The target is a DUF4254 domain-containing protein from Nocardia: MVGGQLLWYARDLAILHERRLVGRGGSIDTRPATVVEIERRRGELVMAIDDWVVRNVPQHRLGATLHTETIGAVIDRLAEASVRAHHALMTLDAHDDLLHSAWHHLAELADAYDDLVRDVLAGRRRLPEW

The starting nanobody, numbered sequentially along its chain, was: EVQLQASGGGFVQPGGSLRLSCAASGATFSPTAAGWFRQAPGKEREFVSAISLNGDGTHYYADSVKGRFTISRDNSKNTVYLQMNSLRAEDTATYYCAWLGELQPGGPFLYWGQGTQVTVSS

The predicted pose of the binder on its target:
């Protein structure tokens, strides 16, 4: 299993999502330059994940179905969903609707990620190279 | 590696009670929250309840179970419980526990337990 390095990238993505979320919905405004830097750093982490995938994941089988997002993009979405689910539970401003949808969304993304990884490793699904 | 052991399911008559448990164990693991989901055959997975594992134990219940279910924690045993009272046929489902890792040291991923079956029938 090759999860160790990807876990560190996903951890760093979660940290960036938490910083952005606090700045947007928290008590202290985040300056626009800080938001741009967060977005830039997220892009670097997504690219690092995708570079790793190209080097380490076997070539797909003939006729594999194309998935429309890279693994790095999917992991970035999962990190954001995790941060949002935690934040919704921990804040006084959380509403039942927001908390419920955040946890439901996180669960859906987690299932979809597991399915995607299974299909890619089996060669049944291929990832974009853009 | 984190392992989650869910237990306490079973068969019960309407109006009865069950208590589900979900114990976490494994290597380095710093959870911040835990929750319960359920899925009945042919239906989408439904979020049921969540509890903070840090601080004062802030918790949430879906409208469908409010007043009947109680989530609780025992941090000394790394265990979360779901007390289910006044059970109804529509509570029949496979119940899954989930634990959210610490954002800083443990990463952002949700850890899943094996499902435990709850069947409410006359």
């Amino acid at each position: 299993m090759v999860g160790g390095q990807l876990l560190w990238y996903a951890r760093d993505l979660a940290i960036l999502h938490e910083r952005r979320l606090v700045g947007r919905g928290g008590s202290i405004d985040t300056r626009p330059a800080t938001v741009v830097e967060i977005e830039r750093r997220r892009g670097e982490l997504v690219m690092a994940i995708d570079d790793w995938v190209v080097r380490n994941v076997p070539q797909h089988r003939l006729g594999a179905t194309l998935h429309t997002e890279t693994i790095g993009a999917v992991i970035d979405r999962l990190a954001e969903a995790s941060v949002r689910a935690h934040h919704a539970l921990m804040t006084l401003d959380a509403h039942d609707d927001l908390l419920h949808s955040a946890w439901h969304h996180l669960a859906e993304l987690a299932d979809a990620y597991d399915d995607l990884v299974r299909d890619v490793l089996a060669g049944r699904r291929r990832l974009p190279e853009w | 590696e984190v392992q989650l052991q869910a237990s306490g399911g079973g068969f019960v008559q309407p109006g009865g009670s069950l208590r589900l448990s979900c114990a976490a164990s494994g290597a380095t693991f710093s959870p911040t929250a835990a929750g319960w989901f359920r899925q009945a055959p042919g239906k989408e997975r439904e979020f049921v309840s969540a509890i903070s594992l840090n601080g004062d134990g802030t918790h949430y219940y879906a409208d469908s179970v409010k007043g009947r279910f109680t989530i609780s924690r025992d941090n000394s045993k790394n265990t979360v419980y779901l007390q289910m009272n006044s059970l109804r046929a529509e509570d029949t489902a496979t119940y899954y526990c989930a634990w959210l890792g610490e954002l800083q040291p443990g990463g952002p991923f949700l850890y899943w337990g094996q499902g435990t079956q709850v069947t409410v029938s006359s």

All structures and binding effects here were computed, not measured.

## Round 1: Gly35Glu/Leu110Met

Given Gly35Glu/Leu110Met, the variant was expected to bind far more weakly than the parent sequence, here the starting nanobody. Gly35 in CDR1 had no stable contact, while Leu110 in CDR3 rested against target Leu106 and Ala107. The variant could not be placed reliably, and neither replacement could be blamed individually.

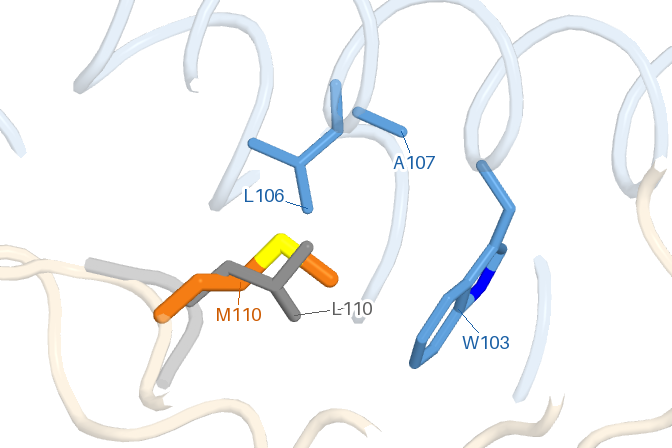
Leu110Met overlaid on the parent pose, with the old side chain gray, the new one orange and target Trp103, Leu106 and Ala107 blue. Dashes in these pictures mark polar contacts in a single prediction; the text goes by what most predictions agree on, which may be fewer bonds.

## Round 2: Gly35Ile

As a result of Gly35Ile, predicted affinity fell sharply. Again no dependable binding mode emerged. Since both variants at this position failed that way, the site may have little room for a side chain.

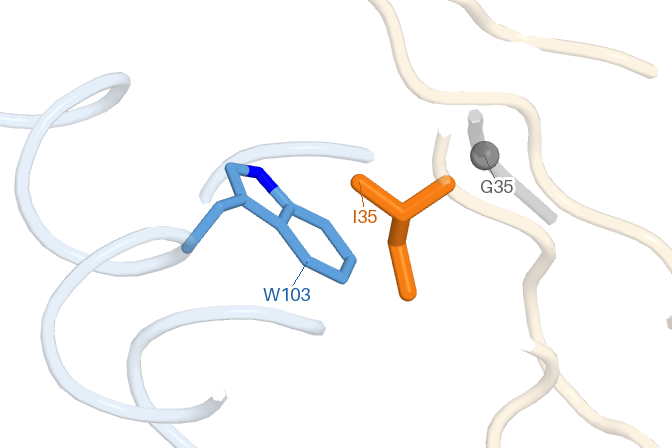
Gly35Ile with target Trp103.

## Round 3: Leu100Trp

With Leu100Trp in CDR3, binding was likely to be poorer. Leucine sat against target Ser82, His86 and Trp103. Tryptophan kept the latter two, reached target Leu106 and hydrogen-bonded to the Ser82 backbone. However, the nanobody shifted, and its framework Phe47 lost target Leu99 and His100, suggesting that local gains came at a cost elsewhere.

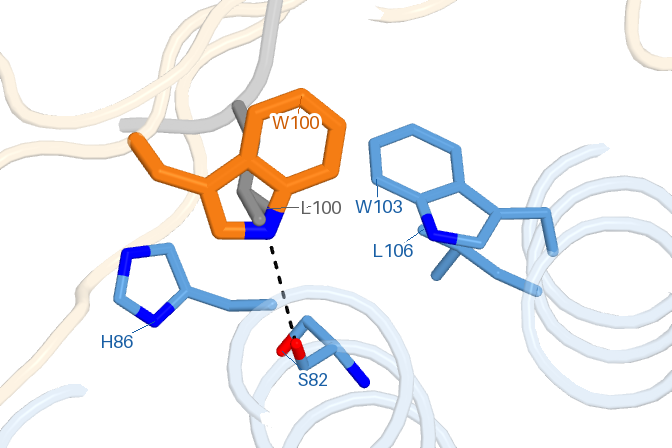
Leu100Trp among target Ser82, His86, Trp103 and Leu106.

## Round 4: Leu103Glu

The predicted effect of Leu103Glu was favorable, and it entered the parent sequence. This CDR3 leucine had only grazed target Arg11, Ile15 and Glu18. Glutamate may suit such a peripheral site, but it lay near the similarly charged Glu18, so the contacts did not explain the gain.

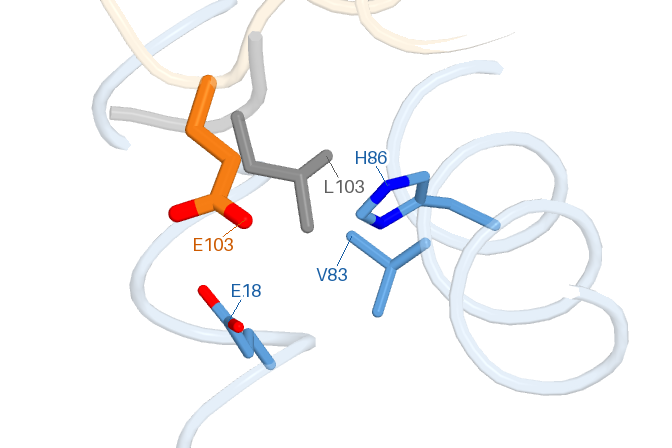
Leu103Glu with target Glu18, Val83 and His86.

## Round 5: Thr32Ala/Ser52Val

Given Thr32Ala/Ser52Val, binding was expected to fall far short of the new parent sequence. Thr32 in CDR1 had met target His86, and Ser52 in CDR2 target Leu89. Both replacements removed a hydroxyl, but without a trustworthy model of the complex the cause stayed unclear.

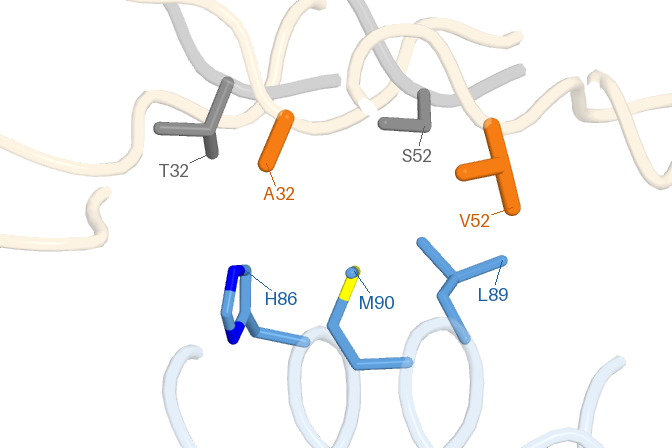
Thr32Ala/Ser52Val with target His86, Leu89 and Met90.

## Round 6: Thr32Ile/Phe109Leu

Thr32Ile/Phe109Leu caused a large drop in computed affinity. Ile32 still touched target His86. In CDR3, Phe109 had nestled among target Leu7, Ala10, Leu78 and Tyr113, whereas leucine merely brushed Leu7. Underfilling that hydrophobic patch was a plausible cause, though the replacements were not tested apart.

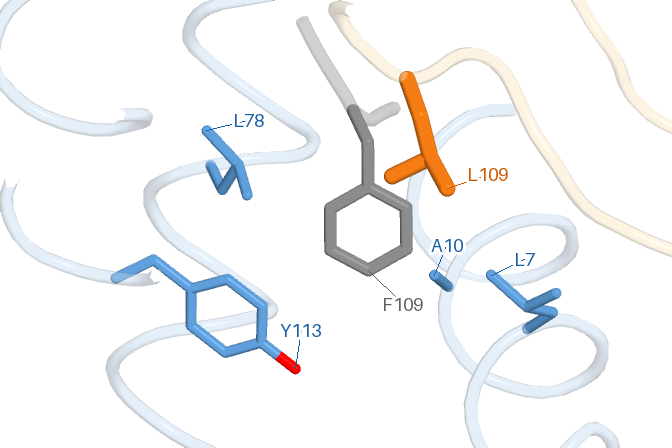
Phe109Leu with target Leu7, Ala10, Leu78 and Tyr113.

## Round 7: Ala50Met/Gln104Trp

With Ala50Met/Gln104Trp, binding was predicted to be much poorer. Ala50 in CDR2 contacted target Leu89 and Trp103, and the longer methionine retained only Trp103. In CDR3, position 104 swapped a glancing contact with target Arg11 for one with Leu7. Neither larger side chain found a substantial new partner.

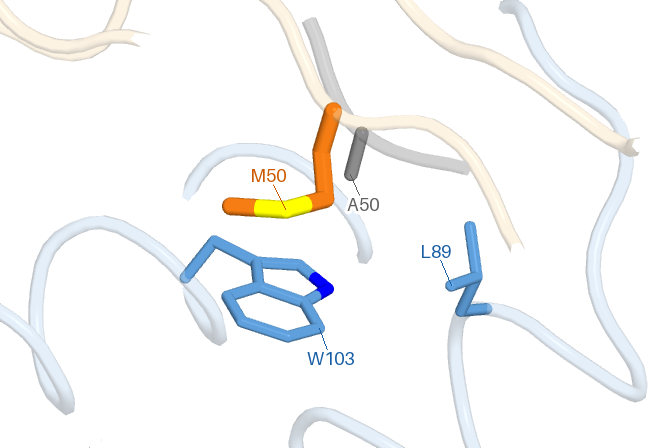
Ala50Met with target Leu89 and Trp103.

## Round 8: His59Ile/Leu100Trp

The modelled effect of His59Ile/Leu100Trp was strongly detrimental. His59 in CDR2 had no regular partner, and isoleucine scarcely reached target Ala94. Trp100 repeated its earlier contacts, and the nanobody moved again, separating its Phe47 from target Leu99 and His100 and breaking the salt bridge from its Arg45 to target Asp111.

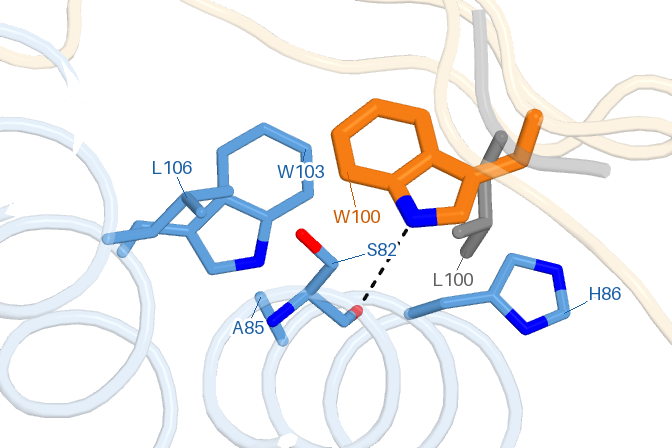
Leu100Trp with target Ser82, His86, Trp103 and Leu106, the parent overlaid on the new pose.

## Round 9: Ser52Phe/Phe109Leu

Given Ser52Phe/Phe109Leu, the variant was expected to bind less well than the parent sequence. Phe52 met target Leu89, as serine had. Leu109 kept target Ala10 but traded Leu7, Leu78 and Tyr113 for Arg11, Ala14 and Ala79, probably a poorer hydrophobic setting. Binder Arg45 also lost its salt bridge to target Asp111.

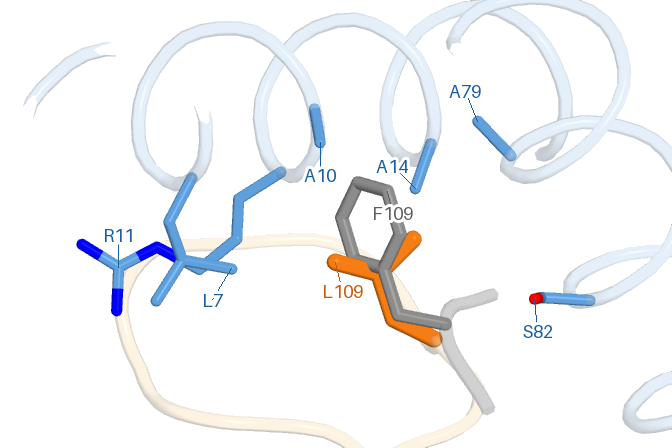
Phe109Leu with target Leu7, Ala10, Arg11, Ala14 and Ala79, the parent overlaid on the new pose.

## Round 10: Ile51Asp/Leu100Tyr

As a result of Ile51Asp/Leu100Tyr, predicted affinity decreased steeply. Position 51 in CDR2 only skimmed target Leu89 before and after, although a charge at this usually inward-facing site could strain the fold. Tyr100 held target His86 but lost Ser82 and Trp103 as the nanobody changed position.

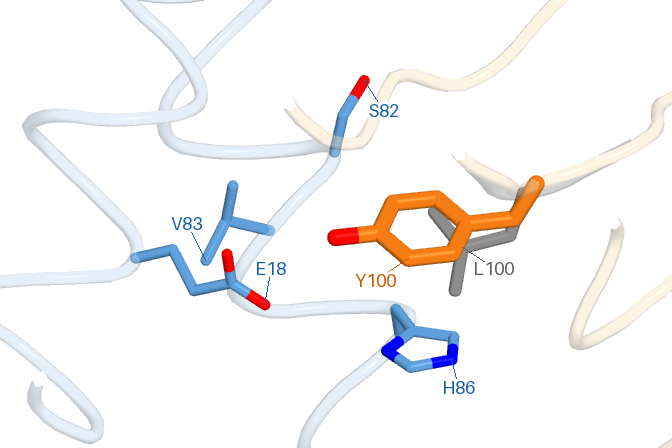
Leu100Tyr with target Ser82, Val83 and His86, the parent overlaid on the new pose.

## Round 11: Pro105Asp/Pro108Val

With Pro105Asp/Pro108Val, binding was likely to be far poorer. In CDR3, position 105 exchanged faint contacts with target Trp8 and Arg11 for one with Ile15. Pro108 had lain against target Ala10 and Ala79, its backbone hydrogen-bonded to Ser82, while valine met Val83 and His86 instead. Removing both prolines may have loosened the loop.

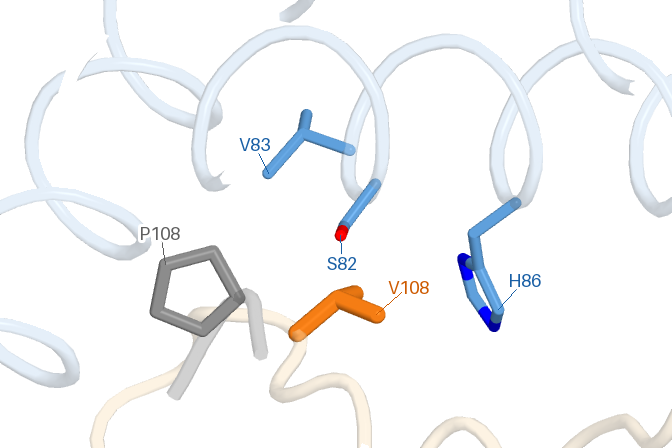
Pro108Val with target Ser82, Val83 and His86, the parent overlaid on the new pose.

## Round 12: Phe109Met

The computed effect of Phe109Met was detrimental. Methionine touched target Ala10 and Arg11 but gave up Leu7, Leu78 and Tyr113, and a new salt bridge from binder Glu103 to target Arg11 did not compensate. This single replacement supported the inference from the leucine variants that the aromatic ring filled the patch better.

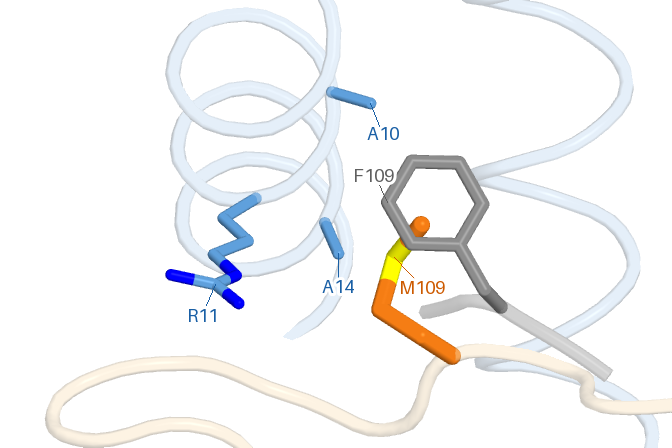
Phe109Met with target Ala10, Arg11 and Ala14, the parent overlaid on the new pose.

## Round 13: Leu100Phe

Given Leu100Phe, binding was expected to fall far below that of the parent sequence. Phenylalanine kept target Ser82 and His86 but lost Trp103. The nanobody shifted, with the same losses at its Arg45 and Phe47 as in round 8. Shape probably mattered beyond size, since the larger tryptophan had cost less in round 3, albeit in a different parent.

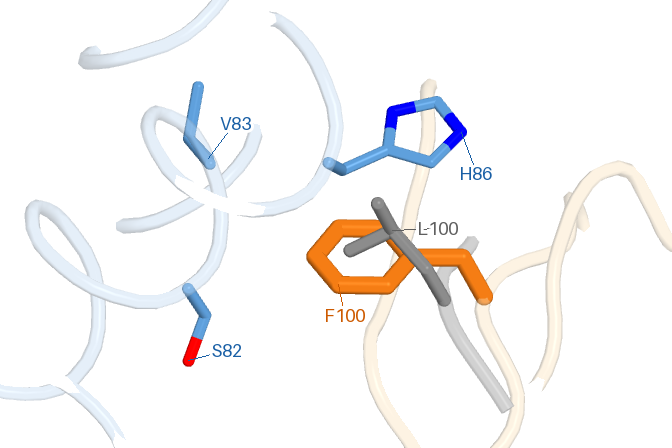
Leu100Phe with target Ser82, Val83 and His86, the parent overlaid on the new pose.

## Round 14: Ala33Ile/Pro108Asn

Ala33Ile/Pro108Asn greatly reduced predicted affinity. Ala33 in CDR1 had abutted target Trp103, and Pro108 had engaged target Ala10, Ala79 and Ser82. Crowding at the tryptophan or a floppier CDR3 could have been responsible, but the variant's placement was too uncertain to tell.

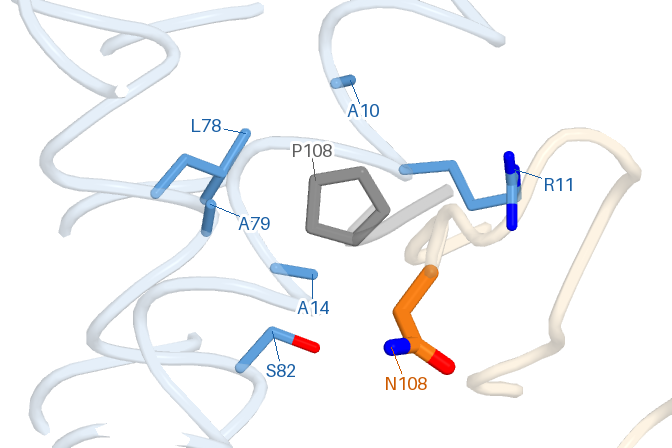
Pro108Asn overlaid on the parent pose, with target Ala10, Ala79 and Ser82.

## Round 15: Gly107Glu/Pro108Tyr

With Gly107Glu/Pro108Tyr, modelled binding was much poorer. Position 107 lost its light touch on target Arg11. Tyr108 preserved the backbone hydrogen bond to target Ser82 and leaned on Ala14 and Ser82 in place of Ala10 and Ala79. These modest changes hardly explained the loss, so the loop may have needed its glycine-proline geometry.

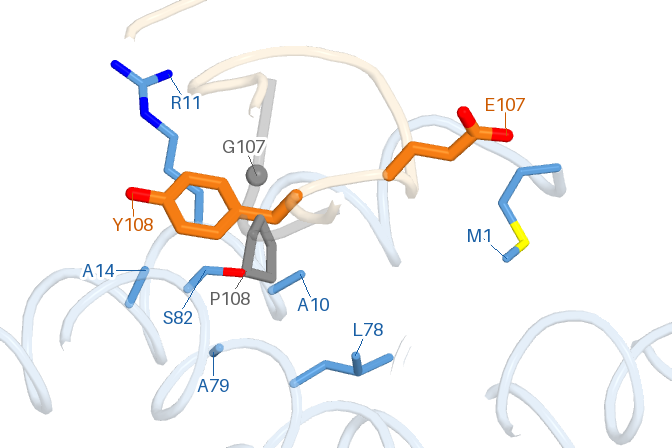
Gly107Glu/Pro108Tyr with target Ala10, Arg11, Ala14, Ala79 and Ser82.

## Round 16: Pro105Glu/Tyr111Glu

The predicted effect of Pro105Glu/Tyr111Glu was favorable, and both CDR3 replacements joined the parent sequence. Position 105 stayed marginal, brushing target Asp12 and Ile15 instead of Trp8 and Arg11. Tyr111 had lacked a consistent partner, whereas Glu111 lay against target Leu7 and formed a salt bridge with Arg11. That charge pairing was a plausible contributor, though neither replacement was tested alone.

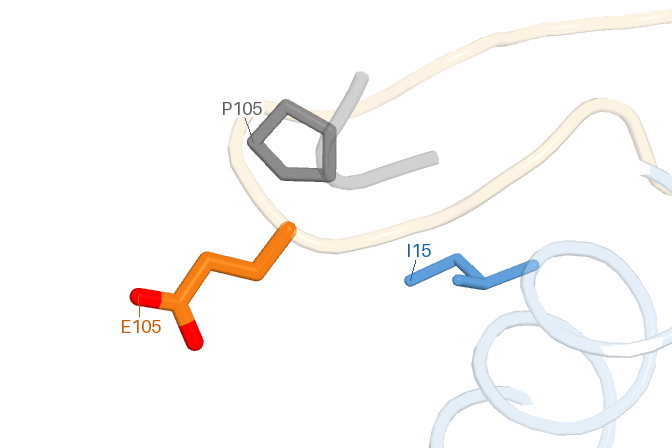
Pro105Glu with target Ile15, the parent overlaid on the new pose.

## Round 17: Leu100Arg/Glu103Tyr

Given Leu100Arg/Glu103Tyr, the variant was expected to bind far more weakly than the updated parent sequence. Arg100 hydrogen-bonded to target Ser82 and kept His86 but lost Trp103. Binder Glu103, by now salt-bridged to target Arg11, became a tyrosine resting on target Ala14. The nanobody shifted, and its Gly107 lost a backbone hydrogen bond to Arg11. Either replacement could have contributed.

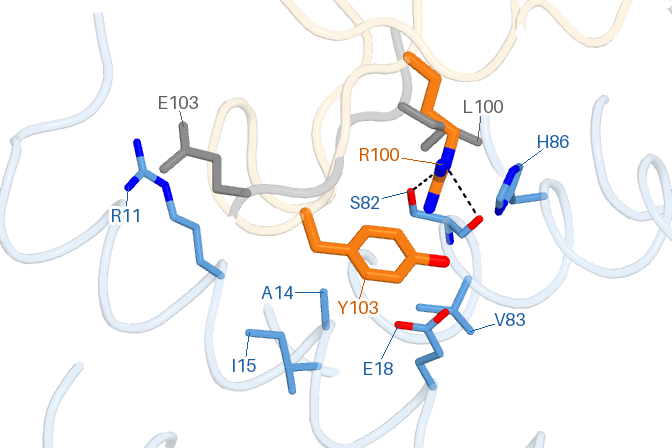
Leu100Arg/Glu103Tyr with target Arg11, Ala14, Ser82 and His86.

## What the predictions favor

The best design carried Leu103Glu/Pro105Glu/Tyr111Glu, had a confidently modelled interface and was predicted to bind far better than the starting nanobody: EVQLQASGGGFVQPGGSLRLSCAASGATFSPTAAGWFRQAPGKEREFVSAISLNGDGTHYYADSVKGRFTISRDNSKNTVYLQMNSLRAEDTATYYCAWLGEEQEGGPFLEWGQGTQVTVSS

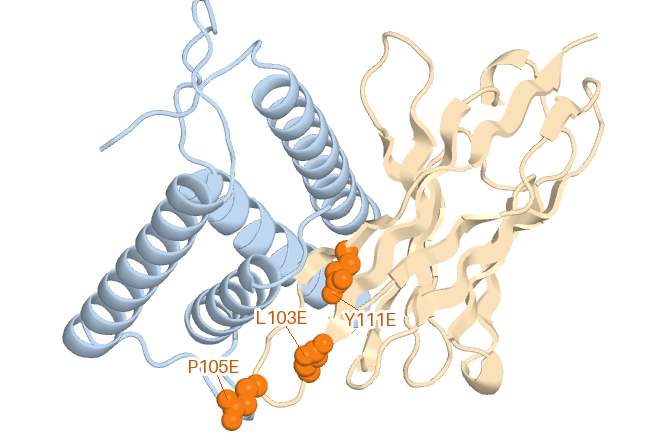
The final complex, with the target pale blue, the binder pale orange and the side chains that differ from the start as orange spheres.

The predictions favor a hydrophobic face against the target's helices. Binder Ala33, Phe37, Phe47, Ala50 and Leu100 surrounded target Trp103, while binder Phe109 and Trp112 covered the region around target Leu78. Leucine is preferred at binder position 100, where every aromatic or arginine variant shifted the pose, and phenylalanine is preferred over leucine or methionine at 109.

Around that core, they favor complementary charges. Binder Glu103 and Glu111 paired with target Arg11, and framework Arg45, which was never varied, engaged target Asp111 and Asp114.

They argue against enlarging binder Gly35. More tentatively, because the evidence came from paired replacements, they also disfavor adding bulk at Ala33 or Ala50 and replacing Pro108.